Redesigning an antibody Fv against a bacterial amidase

The starting design is an antibody Fv that sits, mostly through its VH loops, on a patch of helix and loop in N-acetylmuramoyl-L-alanine amidase from a Clostridiales bacterium. Nothing here is measured: structures and outcomes alike are computed predictions.

Target: MVKVFLNPSNQDYNDYVGGGNEEEYMNLIVDAMIPYLRASGIQFERSSPWESLTEVIERTNEEPFDYVLSLQSASAPPDLAEMLRGPEVYFYAFSHRGRAAAQLVESNLKAIYPQPNLVSSIPNKTSRILRDAPRPSVLVNVGYHDNATDAQWIRENIDTIARQLVLSISEYLGTPFVDIGETDLFGRRSLNKMGVL

Starting design: VH: QVQLQESGPGLVKPSETLSLTCTVSGYDIRLASSLNWIRQPFGKGLEWMGYIYSIELENFNPSLKNRVTISRDTSKNQFSLKLSSVTAADTAVYYCARIGRRRDTDYWGQGTTVTVSS VL: DIQMTQSPSSLSASVGDRVTITCRASQDISKNLNWYQQKPGKAPKLLIYYASNLGSGVPSRFSGSGSGTDYTFTISSLQPEDIATYFCQQDYSPPFTFGGGTKLEIK

Structure prediction before any mutation:
């Protein structure tokens, strides 16, 4: 039985072009991930917005999590405002497991992002959640919230992003992925054929 | 402009379940935020009853001894309160509220009075 | 649970007076403290968030300060429309607890 830790951003001051904020959209993605995780037999815990980074890191180390996924969005430096876009997948520079996990996320986000060449995986030496949490730990910048195109892409693709993130976790852990499809108008799952990868 | 409005019966018999609905306009409740129920007995202080924030992120005041359930109906943009096994001590004004962390604005309903009486 | 001890429970002051209300938390809440104004028959209105920041549209005569466990709310020059009950509230961790309230009246 595998168990993952989900750490969506609690930054509620980082507004998106067109409305909403980082905390709102990252938690919406995690909400959308949960049905896929349950269908795929993956146990999970998630951080609360009232927890500090220190408390989150402590929780990730209190029991044996098989994967830690942190979600956030980014903004460009002021001199490059609105000029940057595309998902970025961070892993701890010295973690072979983190690199492998991040490359799967990168690959699966390339499959859905309109310009796949703008999706990248990037080593990082300073992020505490990458350095101090159990391996693998992956930190995803889903896109640039100060870029109008990325803000809209995130807003329109919540379920699709969530699907690809769970697919990536399943592929890394070697567990079957159950594709439940999008929720219909009445909260029922699509009749799409279930996939095993 | 975000608006919240409570609805439900104003009179509930003892031992029954109090059920209230908060209808939200101007904000999509699928977006994560603290959706709260707070009550106030006449002439007394405010008691936080609980929130629902997102899937599996909910909290309830332990003083209510697990009698509280809060749920969302995202298709109607509503969230609801159920308080089981009510007594006269549960007579109060009930507020729904969207309360943000470190934000300069909250949104509260106008409140609805619920009386628990035979 | 974090208990909020608010004082005084009631207060009578004249227009133009400086009014001070205090809240003590049972543990360090790291400035995660809000102040609310409630007029009779109305829902609470946020005045101060994160210990010292003014809420939207709130007059500058209202202010807050404090850190750790001890917090203070001040009306620098009391106005007739400030008749209300004032509550502190911690949002550091659930359950989110309110102080007992301070009923403010004009002499």
């Amino acid at each position: 039985m595998v168990k993952v830790f989900l750490n969506p951003s609690n930054q509620d001051y980082n507004d998106y072009v067109g409305g909403g904020n980082e905390e709102e959209y990252m938690n919406l993605i995690v909400d959308a991930m949960i049905p896929y995780l349950r269908a795929s037999g993956i146990q999970f815990e998630r951080s609360s917005p009232w927890e500090s980074l220190t408390e989150v890191i402590e929780r990730t180390n209190e029991e044996p999590f098989d994967y830690v996924l942190s979600l956030q969005s980014a903004s460009a430096p002021p001199d490059l405002a609105e000029m940057l876009r595309g998902p970025e997948v961070y892993f701890y520079a010295f973690s072979h497991r983190g690199r492998a996990a991040a490359q799967l996320v990168e690959s699966n986000l390339k499959a859905i992002y309109p310009q796949p060449n703008l999706v990248s995986s990037i080593p990082n030496k300073t992020s505490r959640i990458l350095r101090d949490a159990p391996r693998p730990s992956v930190l995803v910048n889903v896109g640039y919230h100060d870029n109008a195109t990325d803000a809209q892409w995130i807003r329109e693709n919540i379920d699709t992003i969530a699907r690809q993130l769970v697919l990536s976790i399943s592929e890394y852990l070697g567990t079957p992925f159950v594709d439940i499809g999008e929720t219909d108008l009445f909260g029922r799952r699509s009749l799409n054929k279930m996939g095993v990868l | 402009q975000v608006q919240l409005q409570e609805s439900g019966p104003g009179l509930v018999k003892p031992s029954e379940t109090l059920s209230l609905t908060c209808t939200v306009s101007g904000y999509d409740i699928r977006l994560a935020s603290s959706l709260n129920w707070i009550r106030q007995p006449f002439g007394k202080g405010l008691e936080w009853m609980g929130y629902i924030y997102s899937i599996e992120l909910e909290n309830f005041n332990p003083s209510l001894k697990n009698r509280v359930t809060i749920s969302r109906d995202t298709s109607k943009n509503q969230f609801s309160l159920k308080l089981s096994s009510v007594t006269a001590a549960d007579t109060a004004v009930y507020y729904c509220a969207r309360i943000g962390r470190r934000r300069d604005t909250d949104y509260w309903g106008q409140g609805t009075t619920v009386t628990v009486s035979s | 649970d974090i208990q909020m001890t608010q004082s005084p429970s009631s207060l009578s002051a004249s227009v133009g007076d400086r009014v001070t209300i205090t809240c003590r938390a049972s543990q360090d809440i790291s400035k995660n403290l809000n102040w609310y104004q409630q007029k009779p028959g109305k829902a609470p209105k946020l005045l101060i968030y994160y210990a010292s920041n003014l809420g939207s549209g709130v007059p500058s005569r209202f202010s807050g300060s404090g850190s750790g466990t001890d917090y203070t709310f001040t009306i620098s020059s009391l106005q007739p429309e400030d008749i209300a009950t004032y509550f502190c509230q911690q949002d550091y961790s659930p359950p989110f607890t309110f102080g007992g309230g301070t009923k403010l009246e004009i002499k």

Numbering is sequential along each chain. Antibody residues carry VH or VL, and unprefixed residues are the target's.

VH Y51, VH Y53, VH R101 and VL F96 gather around W50. In CDR-H3, VH R98, VH R101 and VH R103 form salt bridges with E24, E23 and D12, respectively, while CDR-H2 runs past D31, R38 and R46. Each mutant is built on and compared with the template, meaning the best design so far.

VH Y51->L is predicted to bind much more weakly. The CDR-H2 tyrosine rests against W50, and with leucine the model finds no reliable placement for the Fv. A branched aliphatic side chain may be a poor substitute for a flat ring beside the indole.

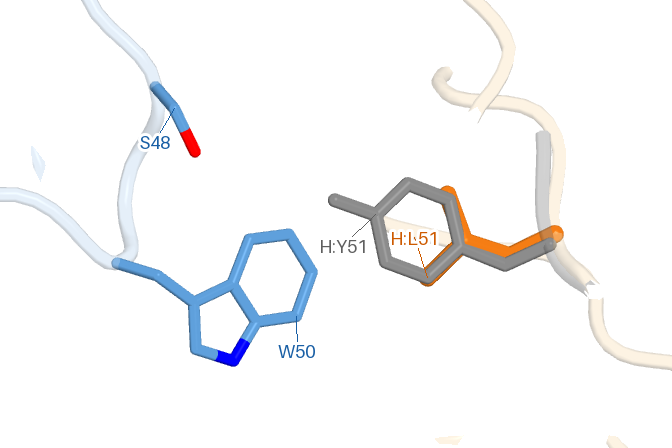
VH Y51->L overlaid on the template near target S48 and W50, with the old side chain gray, the new one orange and target residues blue. Only one of the repeated predictions is pictured each time, with dashes for its possible hydrogen bonds; the description keeps to bonds found in a majority of the models.

VH R101->N is expected to be a far weaker binder. Besides pairing with E23, the arginine hydrogen-bonds to the N10 backbone and lies against P49 and W50. The mutant's contacts are uncertain, but short, neutral asparagine presumably cannot cover those roles.

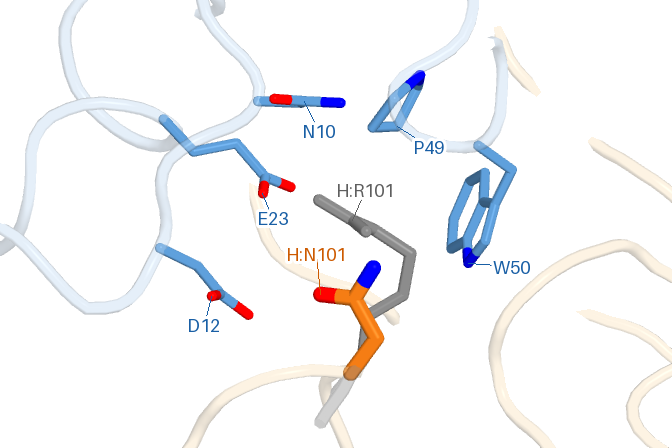
VH R101->N with target N10, D12, E23, P49 and W50.

VH R101->K is much less likely to bind, by the model. Lysine keeps the charge that faces E23, yet no convincing complex emerges. This suggests that arginine's flat guanidinium group, with its wider choice of hydrogen bonds, matters beyond charge.

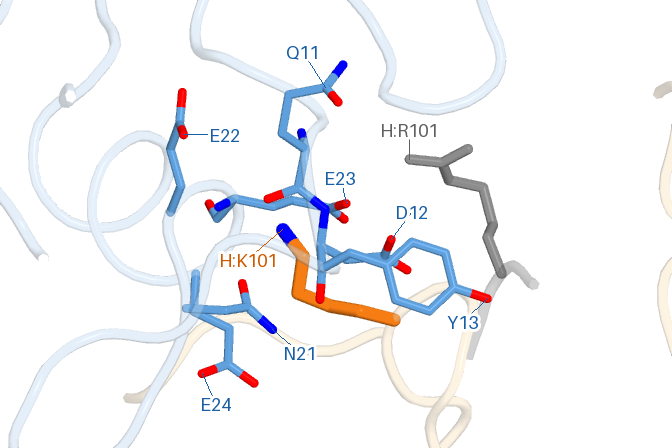
VH R101->K overlaid on the template near target D12, E23 and E24.

Combining VH L31->F, VH Y51->K, VH L57->F and VL F96->L gives much worse predicted binding. In the template, VH L31 touches E24, VH L57 lies along R46 to S48, and the other two flank W50. Removing two rings from that tryptophan is a plausible cost, but the mutant has no dependable placement and the blame cannot be divided.

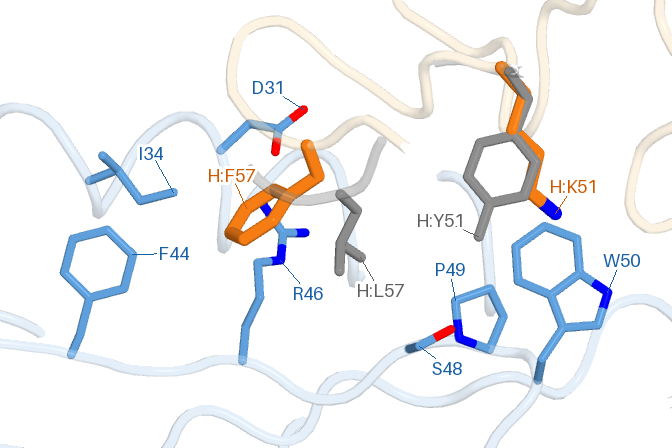
VH L57->F and VH Y51->K overlaid on the template near target R46, S48, P49 and W50.

With VH S34->N, VH Y51->F, VH R98->K and VH R103->Y, the Fv is predicted to bind more weakly. VH N34 meets W50 more fully than the serine does, VH F51 stays against W50, and VH K98 still pairs with E24. VH Y103 gives up the D12 salt bridge and only grazes D12 and D15. Elsewhere, VH R101 gains a hydrogen bond to D12 and VH E56 leaves F44. The lost charge pair may be responsible, though it is not isolated here.

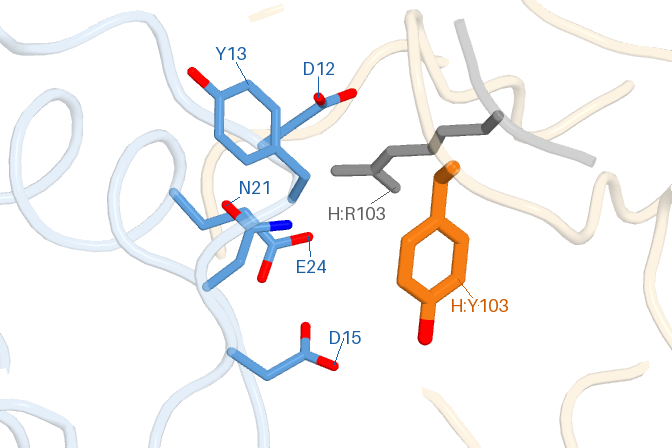
VH R103->Y with target D12, Y13 and D15.

The mutant carrying VH L31->I, VH R101->F, VL Y49->L and VL F96->G is expected to be a much weaker binder. It cannot be positioned with confidence. Framework residue VL Y49 has no consistent target contact to lose, so likelier causes are the missing arginine at E23 and the missing VL ring at W50.

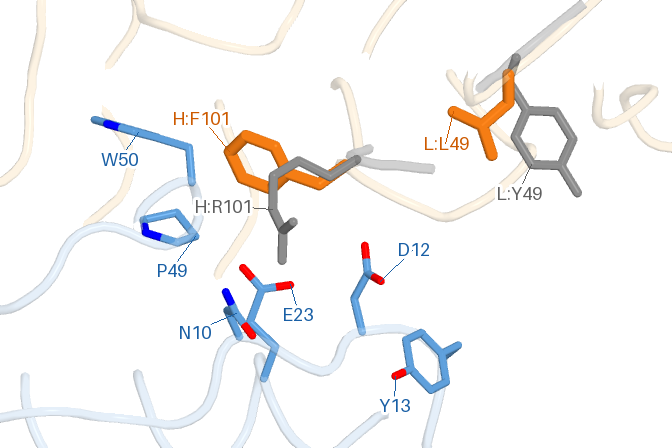
VH R101->F and VL Y49->L with target N10, E23, P49 and W50.

Together, VH R30->Y, VH I55->E, VH R102->K and VL Y49->A make binding far less likely, by the model. Of the original residues, only VH I55 is well engaged, touching D31 and I34 while its backbone hydrogen-bonds to D31 and R46. Glutamate there might repel D31, but the modelled complex is too uncertain to confirm it.

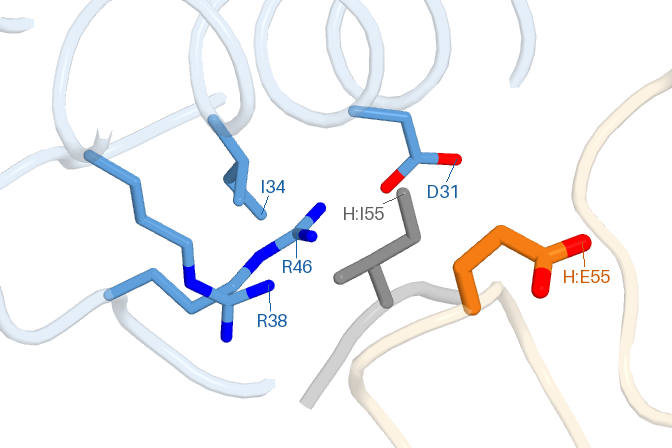
VH I55->E with target D31, I34, R38 and R46.

VH S54->Y is predicted to bind worse. The CDR-H2 serine hydrogen-bonds to R46, and a bulky tyrosine probably cannot put its hydroxyl in the same spot. Where the ring goes is unresolved.

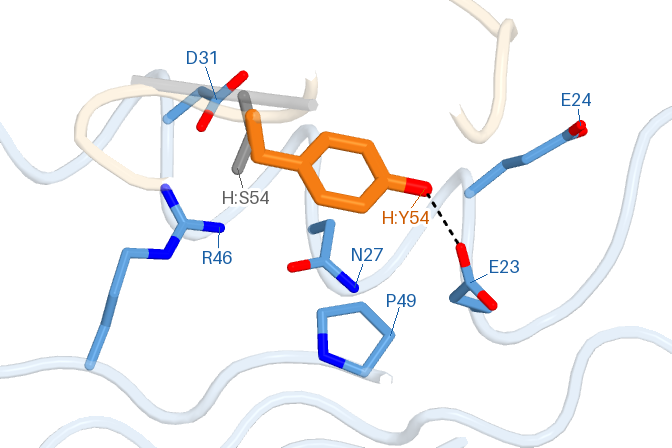
VH S54->Y with target N27, D31 and R46.

For VH I55->R, the prediction is much weaker binding. Arginine could in principle pair with D31, but no trustworthy arrangement appears. A long, charged chain may fit poorly where isoleucine meets I34, especially with R38 and R46 nearby.

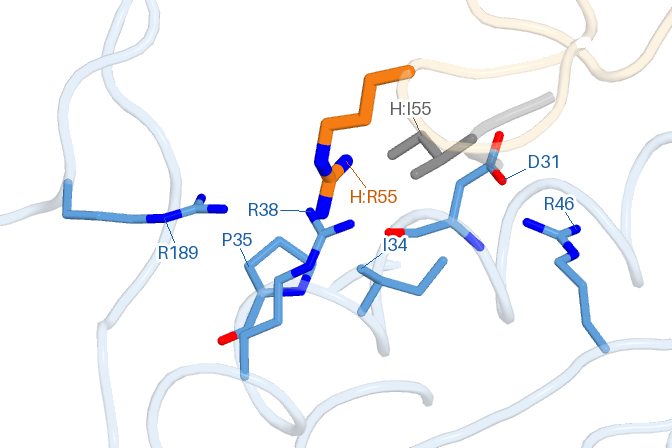
VH I55->R overlaid on the template near target D31, I34, R38 and R46.

VH Y51->H is predicted to bind more tightly, and this mutant becomes the template. Histidine keeps the W50 contact with a smaller ring, consistent with a preference for a flat side chain here. Meanwhile, VH R103 moves its salt bridge from D12 to D15 and hydrogen-bonds to the D12 backbone. The local contacts alone do not explain the gain.

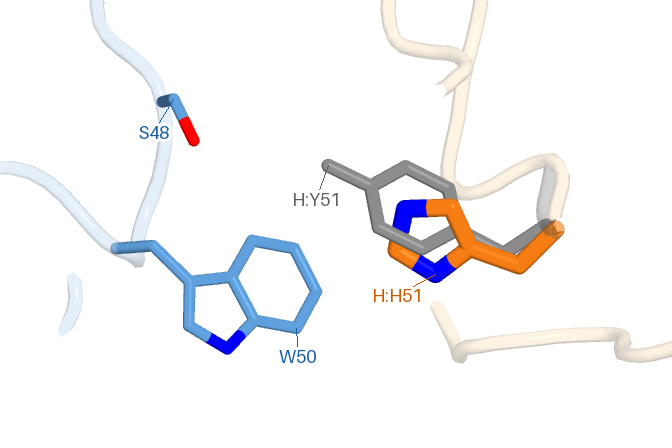
VH Y51->H with target S48 and W50.

VH I55->Y is expected to be a weaker binder than this new template. Tyrosine still touches D31 and I34 and adds a hydrogen bond to R38, but the backbone bond to D31 disappears. VH A32 also loses N27, VH S54 loses R46 and VH L57 loses S48, as though the larger ring displaces its surroundings.

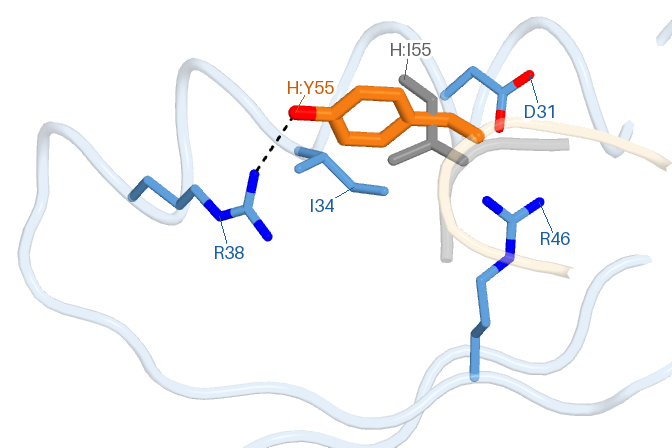
VH I55->Y with target D31, I34, R38 and R46.

With VH R101->I, the Fv is predicted to bind far worse. In this template the arginine pairs with E23, hydrogen-bonds to the P49 backbone and leans on P49 and W50. Isoleucine yields no clear binding mode, suggesting that hydrophobic bulk cannot replace those polar interactions.

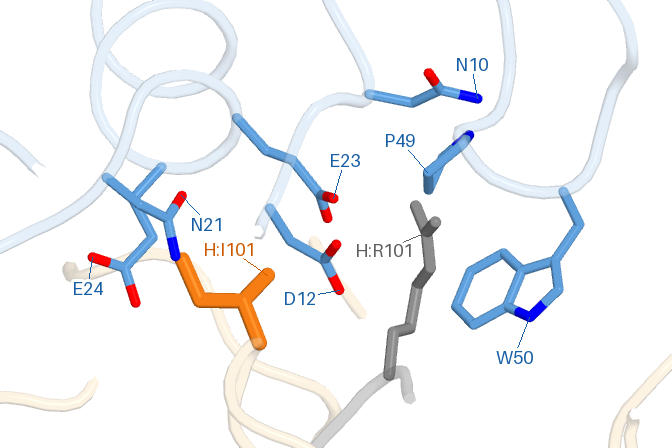
VH R101->I overlaid on the template near target E23, P49 and W50.

The mutant carrying VH Y53->F, VH I55->P, VH L57->M and VL D91->I is expected to be a stronger binder, and all four changes join the template. VH F53 lacks the tyrosine's hydrogen bond to E23 but nestles against E23, N27, P49 and W50. VH P55 touches D31 while giving up I34 and the backbone hydrogen bonds, VH M57 adds P49 to its R46 and S48 contacts, and VL I91 only brushes W50, like the aspartate before it.

Contacts shift elsewhere too. VH Y27 gains a hydrogen bond to E24, and VH R102 gains one to the N10 backbone. VH R101 trades its packing against P49 and W50 for a D12 salt bridge, while VH R103 releases the D12 backbone. Proline may stiffen CDR-H2 and help the Fv settle differently, but no single change can take the credit.

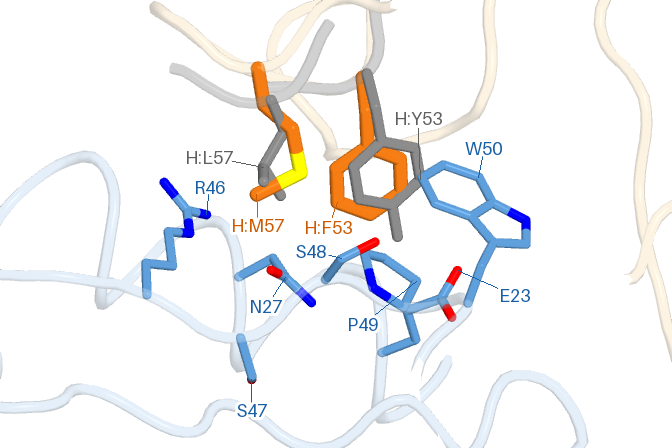
VH Y53->F and VH L57->M with target E23, N27, R46, S48, P49 and W50.

VH R103->M is less likely to bind, by the model. Methionine stays against Y13 but loses the arginine's salt bridge with D15 and hydrogen bond to the Y13 backbone. VH R101 regains contact with P49, apparently too little to compensate on this acidic loop.

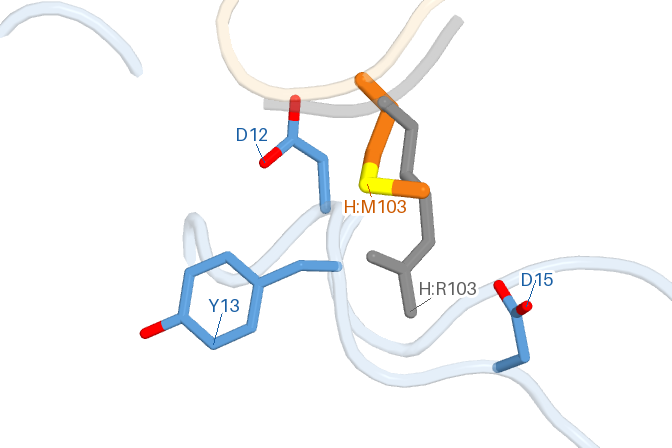
VH R103->M with target D12, Y13 and D15.

The best design overall carries VH Y51->H, VH Y53->F, VH I55->P, VH L57->M and VL D91->I. It is predicted to bind far better than the starting Fv, with moderate confidence in the modelled interface.

Final design: VH: QVQLQESGPGLVKPSETLSLTCTVSGYDIRLASSLNWIRQPFGKGLEWMGHIFSPEMENFNPSLKNRVTISRDTSKNQFSLKLSSVTAADTAVYYCARIGRRRDTDYWGQGTTVTVSS VL: DIQMTQSPSSLSASVGDRVTITCRASQDISKNLNWYQQKPGKAPKLLIYYASNLGSGVPSRFSGSGSGTDYTFTISSLQPEDIATYFCQQIYSPPFTFGGGTKLEIK

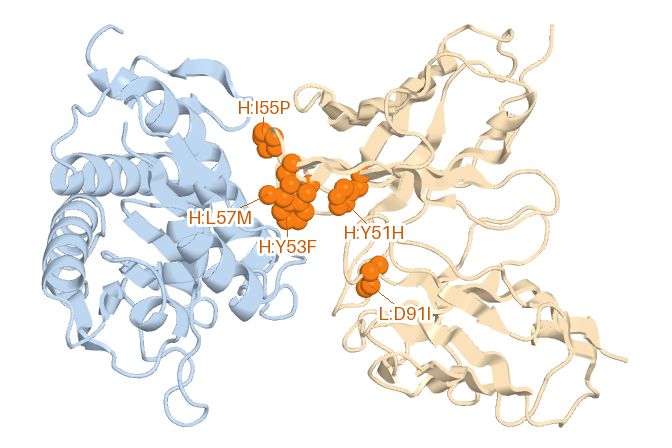
The whole final complex, with the target pale blue, the binder pale orange and the side chains that differ from the start as orange spheres.

For this target, the predictions favor rings around W50 and arginines facing the acidic residues D12, D15, E23 and E24. The rings are VH H51, VH F53 and VL F96, and only the histidine is shown to help as a single change. Among the arginines, VH R101 tolerates none of the replacements tried, even lysine, and VH R103 does better than methionine. VH R98 and VH R102 also form salt bridges, as does VH E56 with R38, but none is tested alone.

Along CDR-H2, the predictions favor small VH S54 and a compact, nonpolar side chain at VH 55, with VH P55 and VH M57 supported only as part of a group. They argue against charge or a large ring at VH 55, leucine at VH 51, and stripping positive charge from CDR-H3.